Side-chain replacements in a minibinder against a bacterial serine protease

The target is a bacterial serine protease: MSVQSVPDIAGLAEHLRGVTVEVTDAGDLLGSGVLWPAGCVVTNAHVVRRPEATVRLVDGRCLRARVLARDVDADLALLGVLGTGLAAATLAEPDTVRIGSFVAAVGHPYGLRGALSAGIVCAIGPIERNGRPWIQADLRLAPGSSGGPLADAAGRIVGVNSRAAGSLALAVPLSVVARFVETARV

The starting minibinder has 87 residues: SEAERLYAELAAEVRRRGSSEARARAAVDAAEELRRRFGDEVLVSFVYDLDKKQLVLVLHGDGGARMAAFDVSLDDFIEALAEARRR

Every structure and every effect on binding described here comes from computation rather than experiment.

For the mutant with binder Ser45 to Pro and Leu50 to Lys, predicted binding deteriorates. In the starting design, Ser45 on the first strand lies against target Arg140, while Leu50 in the following loop nestles among target residues including Ala13, Arg17, Val106 and Leu116. The mutant cannot be placed reliably. Lysine may bring an unwelcome charge to a largely nonpolar site, or proline may disturb the strand. The starting design remains the incumbent, the best so far and the basis for the next mutant.

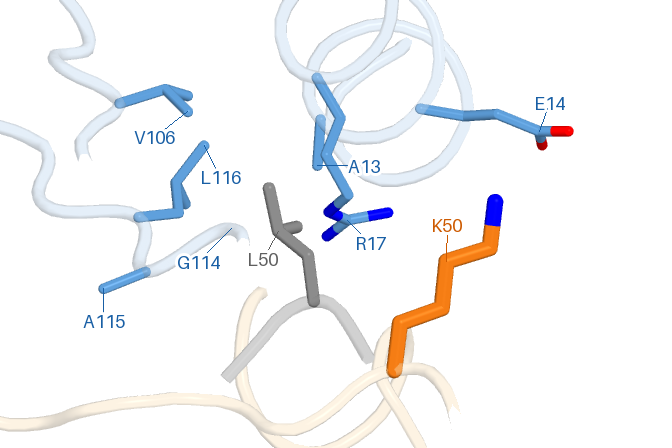
Binder Leu50 to Lys near target Ala13, Arg17, Val106 and Leu116, with the old side chain gray, the new one orange and target residues blue. Only one of the repeated predictions is pictured each time, with dashes for its possible hydrogen bonds; a bond that most other predictions lack is treated as absent in the text.

Consider Val47 to Phe, on the binder's first strand. It is predicted to help binding greatly. Valine packs only against target Tyr110, whereas phenylalanine also reaches Pro109, Ser117, Arg140 and Ala142. The ring probably fills space that valine leaves empty. Elsewhere, the backbone of binder Val44 gains a hydrogen bond to target Arg140, though the binder's loop loses some packing. This mutant becomes the incumbent.

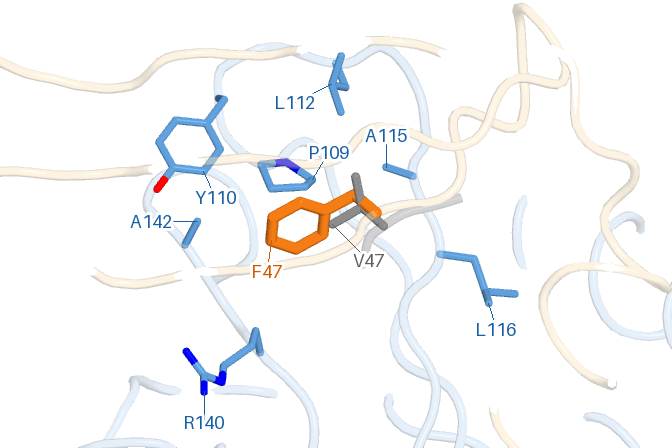
Binder Val47 to Phe among target Pro109, Tyr110, Arg140 and Ala142.

The expectation for His60 to Glu, on the binder's second strand, is that binding stays about the same. Both side chains lie against target Tyr110 and hydrogen-bond to it, which suggests that either polar group can serve. The incumbent keeps His60.

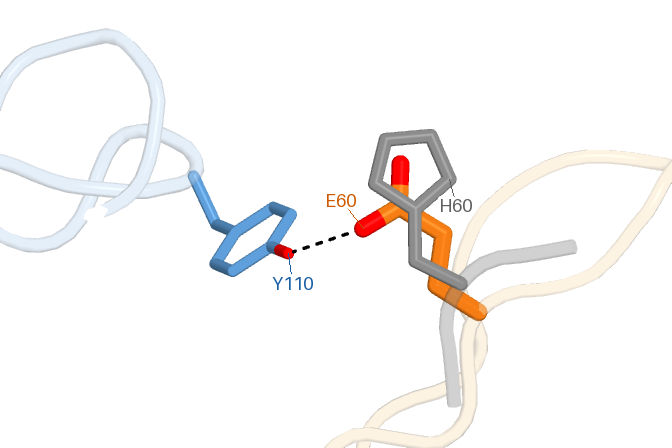
Binder His60 to Glu beside target Tyr110.

Together, binder Asp49 to Ser, Ala65 to Met and Arg86 to Leu appear inconsequential for predicted binding. Serine, like aspartate, only grazes the target around Gly114, and methionine takes over alanine's contact with target Tyr110. On the binder's third helix, leucine gives up arginine's hydrogen bond to the backbone of target Met1. These effects may be small or may cancel, and none of the replacements is kept.

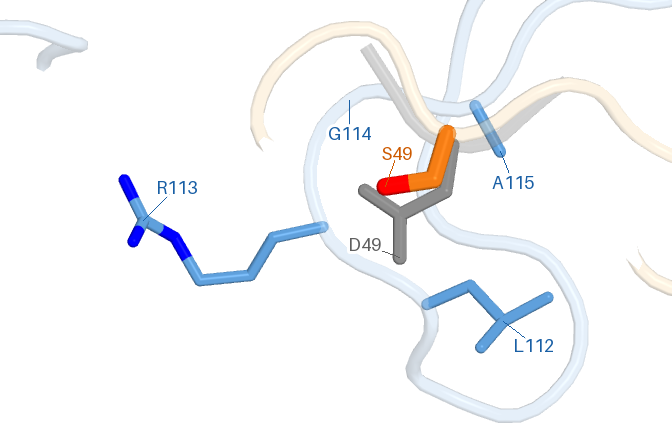
Binder Asp49 to Ser beside target Leu112, Arg113, Gly114 and Ala115.

Carrying Phe47 to Trp and Asp49 to Val, the binder is predicted to be weaker than the incumbent. Tryptophan retains phenylalanine's partners and adds target Leu112, Ala115 and Leu141, while valine also settles against Leu112. The wider contact does not explain the loss. The larger ring may fit with some strain, but neither replacement is tested alone, and the incumbent stands.

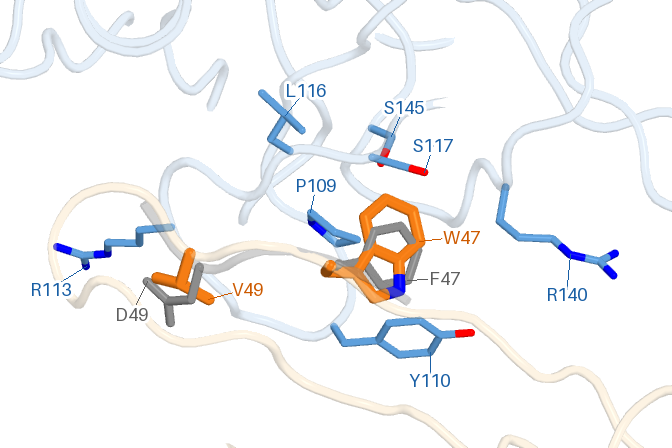
Binder Phe47 to Trp and Asp49 to Val, with target Pro109, Tyr110, Ser117 and Arg140.

With binder Arg35 to His and Ser45 to Trp, computed binding deteriorates sharply. Histidine, on the second helix, removes a positive charge close to target Arg140, and tryptophan spreads from Arg140 onto target Tyr110, Ala142 and Pro143. However, binder Phe47 loses its packing against Arg140, as does binder His60 against Tyr110. One reading is that the bulky ring displaces contacts worth more than its own. Neither replacement is retained.

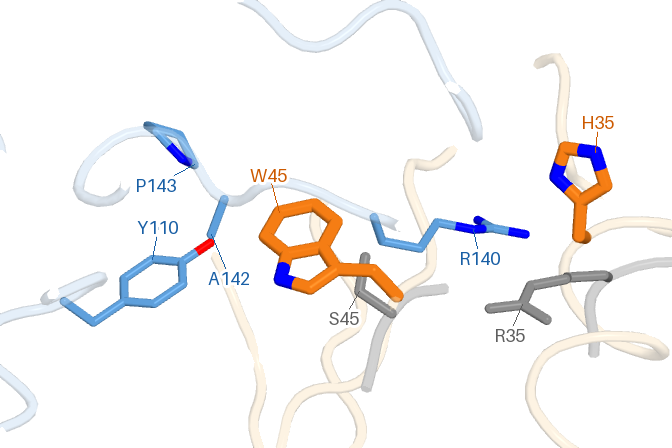
Binder Ser45 to Trp and Arg35 to His near target Tyr110, Arg140, Ala142 and Pro143.

Take next binder Leu50 to Val, Met67 to Tyr and Arg85 to Lys. They hurt predicted binding badly. In the incumbent, Leu50 touches target Val106 and Leu116, Met67 meets target Tyr110, and Arg85 rests on target Ile120 while forming a salt bridge with Asp138. No dependable complex emerges for the mutant. Valine and lysine may fall short of the old partners, but the cause is unresolved, and the set is dropped.

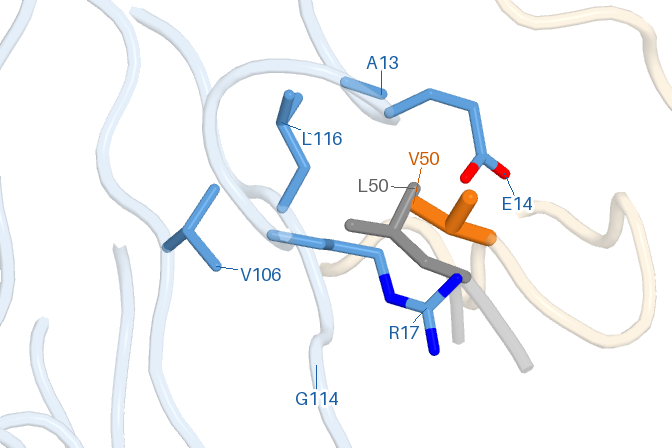
Binder Leu50 to Val among target Arg17, Val106, Gly114 and Leu116.

Binder Leu43 to Trp, Leu50 to His and Asp75 to Tyr are expected to weaken binding greatly. Leu43 only brushes target Arg140, and Asp75 target Ile9, so Leu50 has the most contact to lose. Polar histidine may suit its site poorly, although the mutant's placement is uncertain and either of the other new rings could interfere. The incumbent is unchanged.

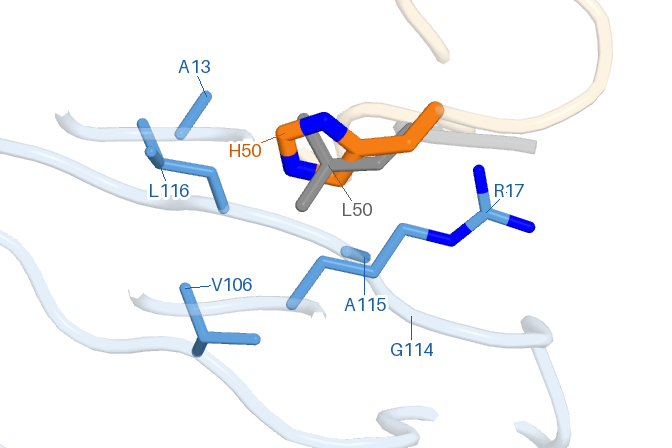
Binder Leu50 to His, laid onto the incumbent's pose, near target Arg17, Val106 and Leu116.

On its own, binder Leu50 to Tyr appears highly detrimental to modelled binding. Leucine fits against target Arg17, Val106, Gly114 and Leu116, and its backbone hydrogen-bonds to that of Gly114. With tyrosine, no convincing bound arrangement is found. The site seems to need a compact aliphatic side chain of leucine's reach, an inference consistent with the lysine, valine and histidine mutants. Leu50 stays.

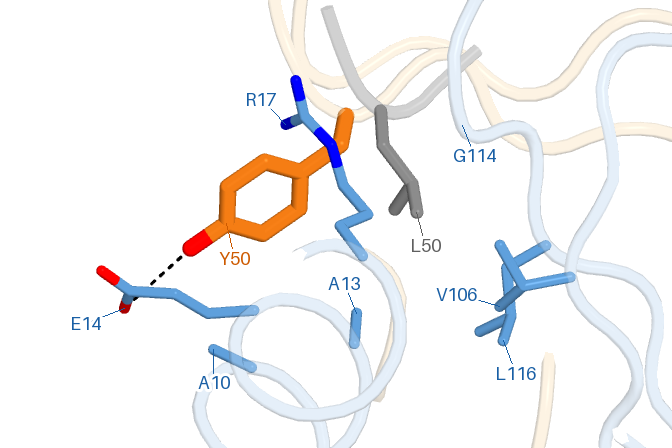
Binder Leu50 to Tyr among target Ala13, Arg17, Val106 and Leu116.

Bearing Phe47 to Trp and Tyr48 to Leu, the binder is computed to be far weaker than the incumbent. Phe47 ordinarily lies against target Pro109 and Tyr110, while Tyr48 joins target Leu116 through a backbone hydrogen bond. Leucine could make the same bond in principle, yet the mutant has no trustworthy position on the target. Changing adjacent side chains may unsettle the strand, and both are discarded.

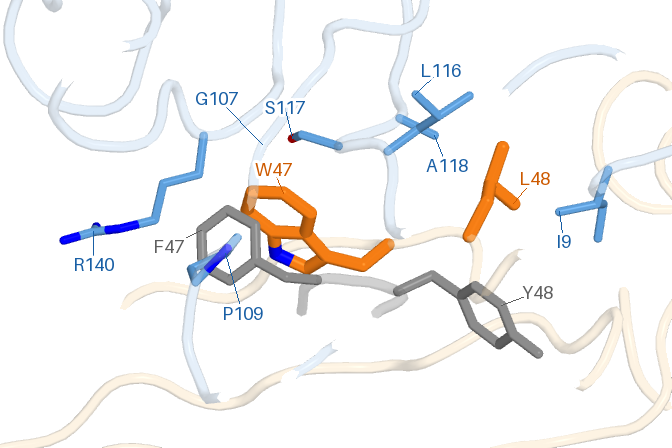
Binder Phe47 to Trp and Tyr48 to Leu near target Pro109, Leu116, Ser117 and Arg140.

For the mutant with binder Leu43 to Phe, Tyr48 to Ala and Ile78 to Val, predicted binding falls steeply. Beforehand, Leu43 skims target Arg140, Tyr48 pairs with target Leu116, and Ile78 on the third helix covers target Ile9. The new contacts cannot be assigned with confidence. The two smaller side chains may leave strand and helix poorly supported, though the added phenylalanine could also contribute. The incumbent holds.

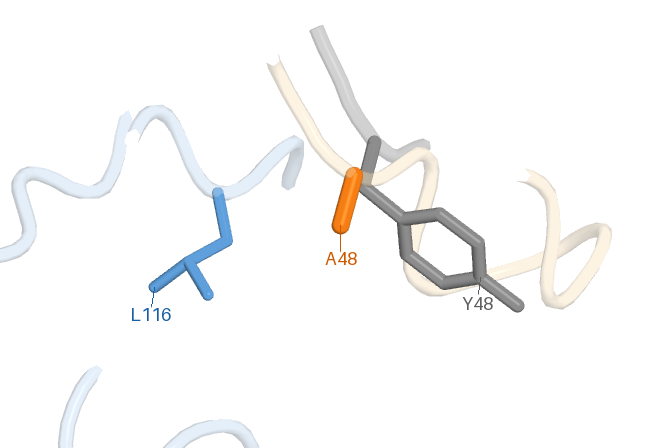
Binder Tyr48 to Ala beside target Leu116.

Now consider binder Phe47 to Pro, Leu50 to Phe and Ala82 to Gly. They are predicted to hurt binding severely, and they yield no reliable complex. Proline removes the ring beside target Tyr110, phenylalanine enlarges the side chain facing target Val106, and glycine may loosen the helix near target Met1 and Ser2. Any of these could account for the loss, and none is carried forward.

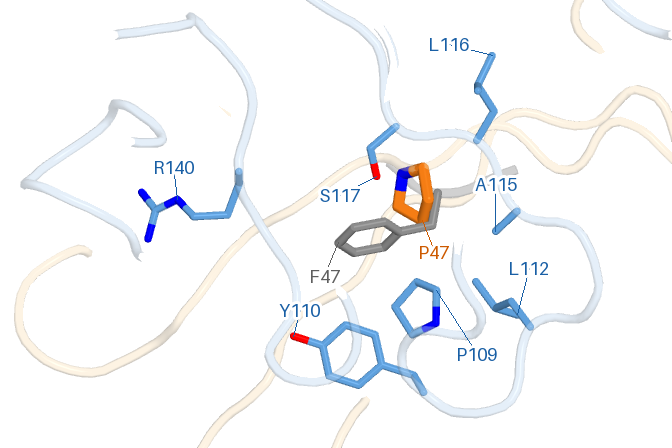
Binder Phe47 to Pro among target Pro109, Tyr110, Ser117 and Arg140.

The prediction for binder Asp49 to Val, Asp51 to Glu and Asp62 to Arg is stronger binding. Valine packs against target Leu112, which aspartate scarcely reached, and binder Met67 joins it there. In the loop, the longer glutamate keeps the salt bridge to target Arg17 and adds packing against it. Position 62 makes no lasting target contact with either side chain. Better coverage of Leu112 and Arg17 plausibly explains the gain, though the credit cannot be divided. Val49's presence here also hints that tryptophan was the liability in their earlier pairing. All three replacements enter the incumbent.

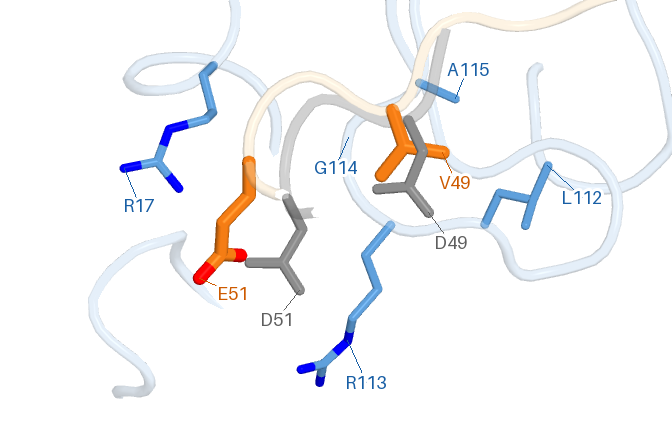
Binder Asp49 to Val and Asp51 to Glu near target Arg17, Leu112 and Gly114.

Binder Phe46 to Pro and Ala65 to Leu appear beneficial to computed binding. Position 46 stays at the margin, with proline grazing target Ser117, as phenylalanine did, and also Arg140. On the third strand, leucine offers target Tyr110 more nonpolar surface than alanine can. That may supply the gain, or proline may adjust the neighboring binder Phe47, which gains packing against Ser117. The pair is carried forward in the new incumbent.

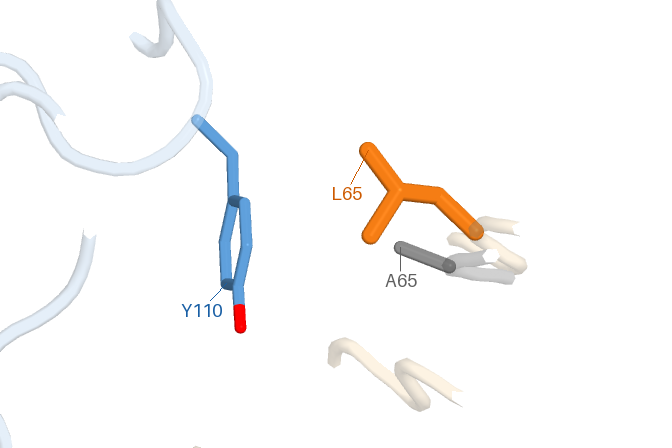
Binder Ala65 to Leu beside target Tyr110.

Carrying Val44 to Ile and Phe47 to Val, the binder is expected to be much weaker than the incumbent. Position 44 hardly touches target Arg140 in either form. At position 47, contacts with target Pro109, Tyr110, Leu112, Ser117, Arg140 and Ala142 give way to packing against Ala115 alone, and binder His60 loses its hydrogen bond to Tyr110. Given the earlier result for Val47 to Phe by itself, the missing ring is the likely cause. The mutant is set aside.

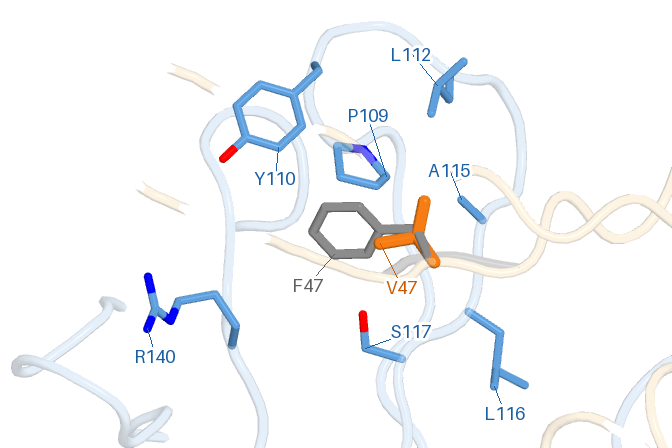
Binder Phe47 to Val among target Pro109, Tyr110, Ala115 and Arg140.

The best design overall combines Phe46 to Pro, Val47 to Phe, Asp49 to Val, Asp51 to Glu, Asp62 to Arg and Ala65 to Leu. Its interface is modelled with confidence, and it is predicted to bind far better than the starting design.

Its sequence is: SEAERLYAELAAEVRRRGSSEARARAAVDAAEELRRRFGDEVLVSPFYVLEKKQLVLVLHGRGGLRMAAFDVSLDDFIEALAEARRR

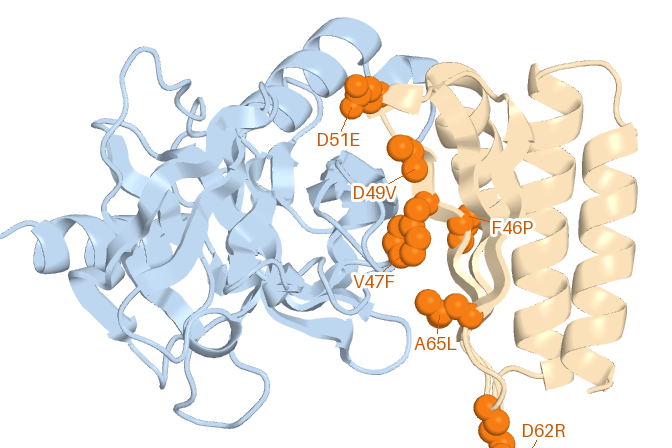
The final complex, with the target pale blue, the binder pale orange and side chains that differ from the start as orange spheres.

Against this target, the predictions favor a binder anchored by phenylalanine at position 47, spanning target Pro109, Tyr110 and Arg140, and by leucine at position 50, against target Val106 and Leu116. Backbone hydrogen bonds from binder Tyr48 and Leu50 to target Leu116 and Gly114 align this segment. With support only from combined replacements, they also favor nonpolar side chains at binder positions 49 and 65, facing target Leu112 and Tyr110, and glutamate at 51, facing target Arg17. Binder position 60 accepts histidine or glutamate as a hydrogen-bond partner for Tyr110. On the binder's third helix, the best design retains Leu74 and Ile78 against target Ile9, and Arg85 paired with target Asp138.

The predictions disfavor a small side chain at binder position 47 and tyrosine at 50. Every combination that replaces Leu50 or Tyr48, puts tryptophan at 47, or puts proline or tryptophan at 45 also fares worse. In these models, touching more of the target is not enough, and the fit of the two anchors seems to matter most.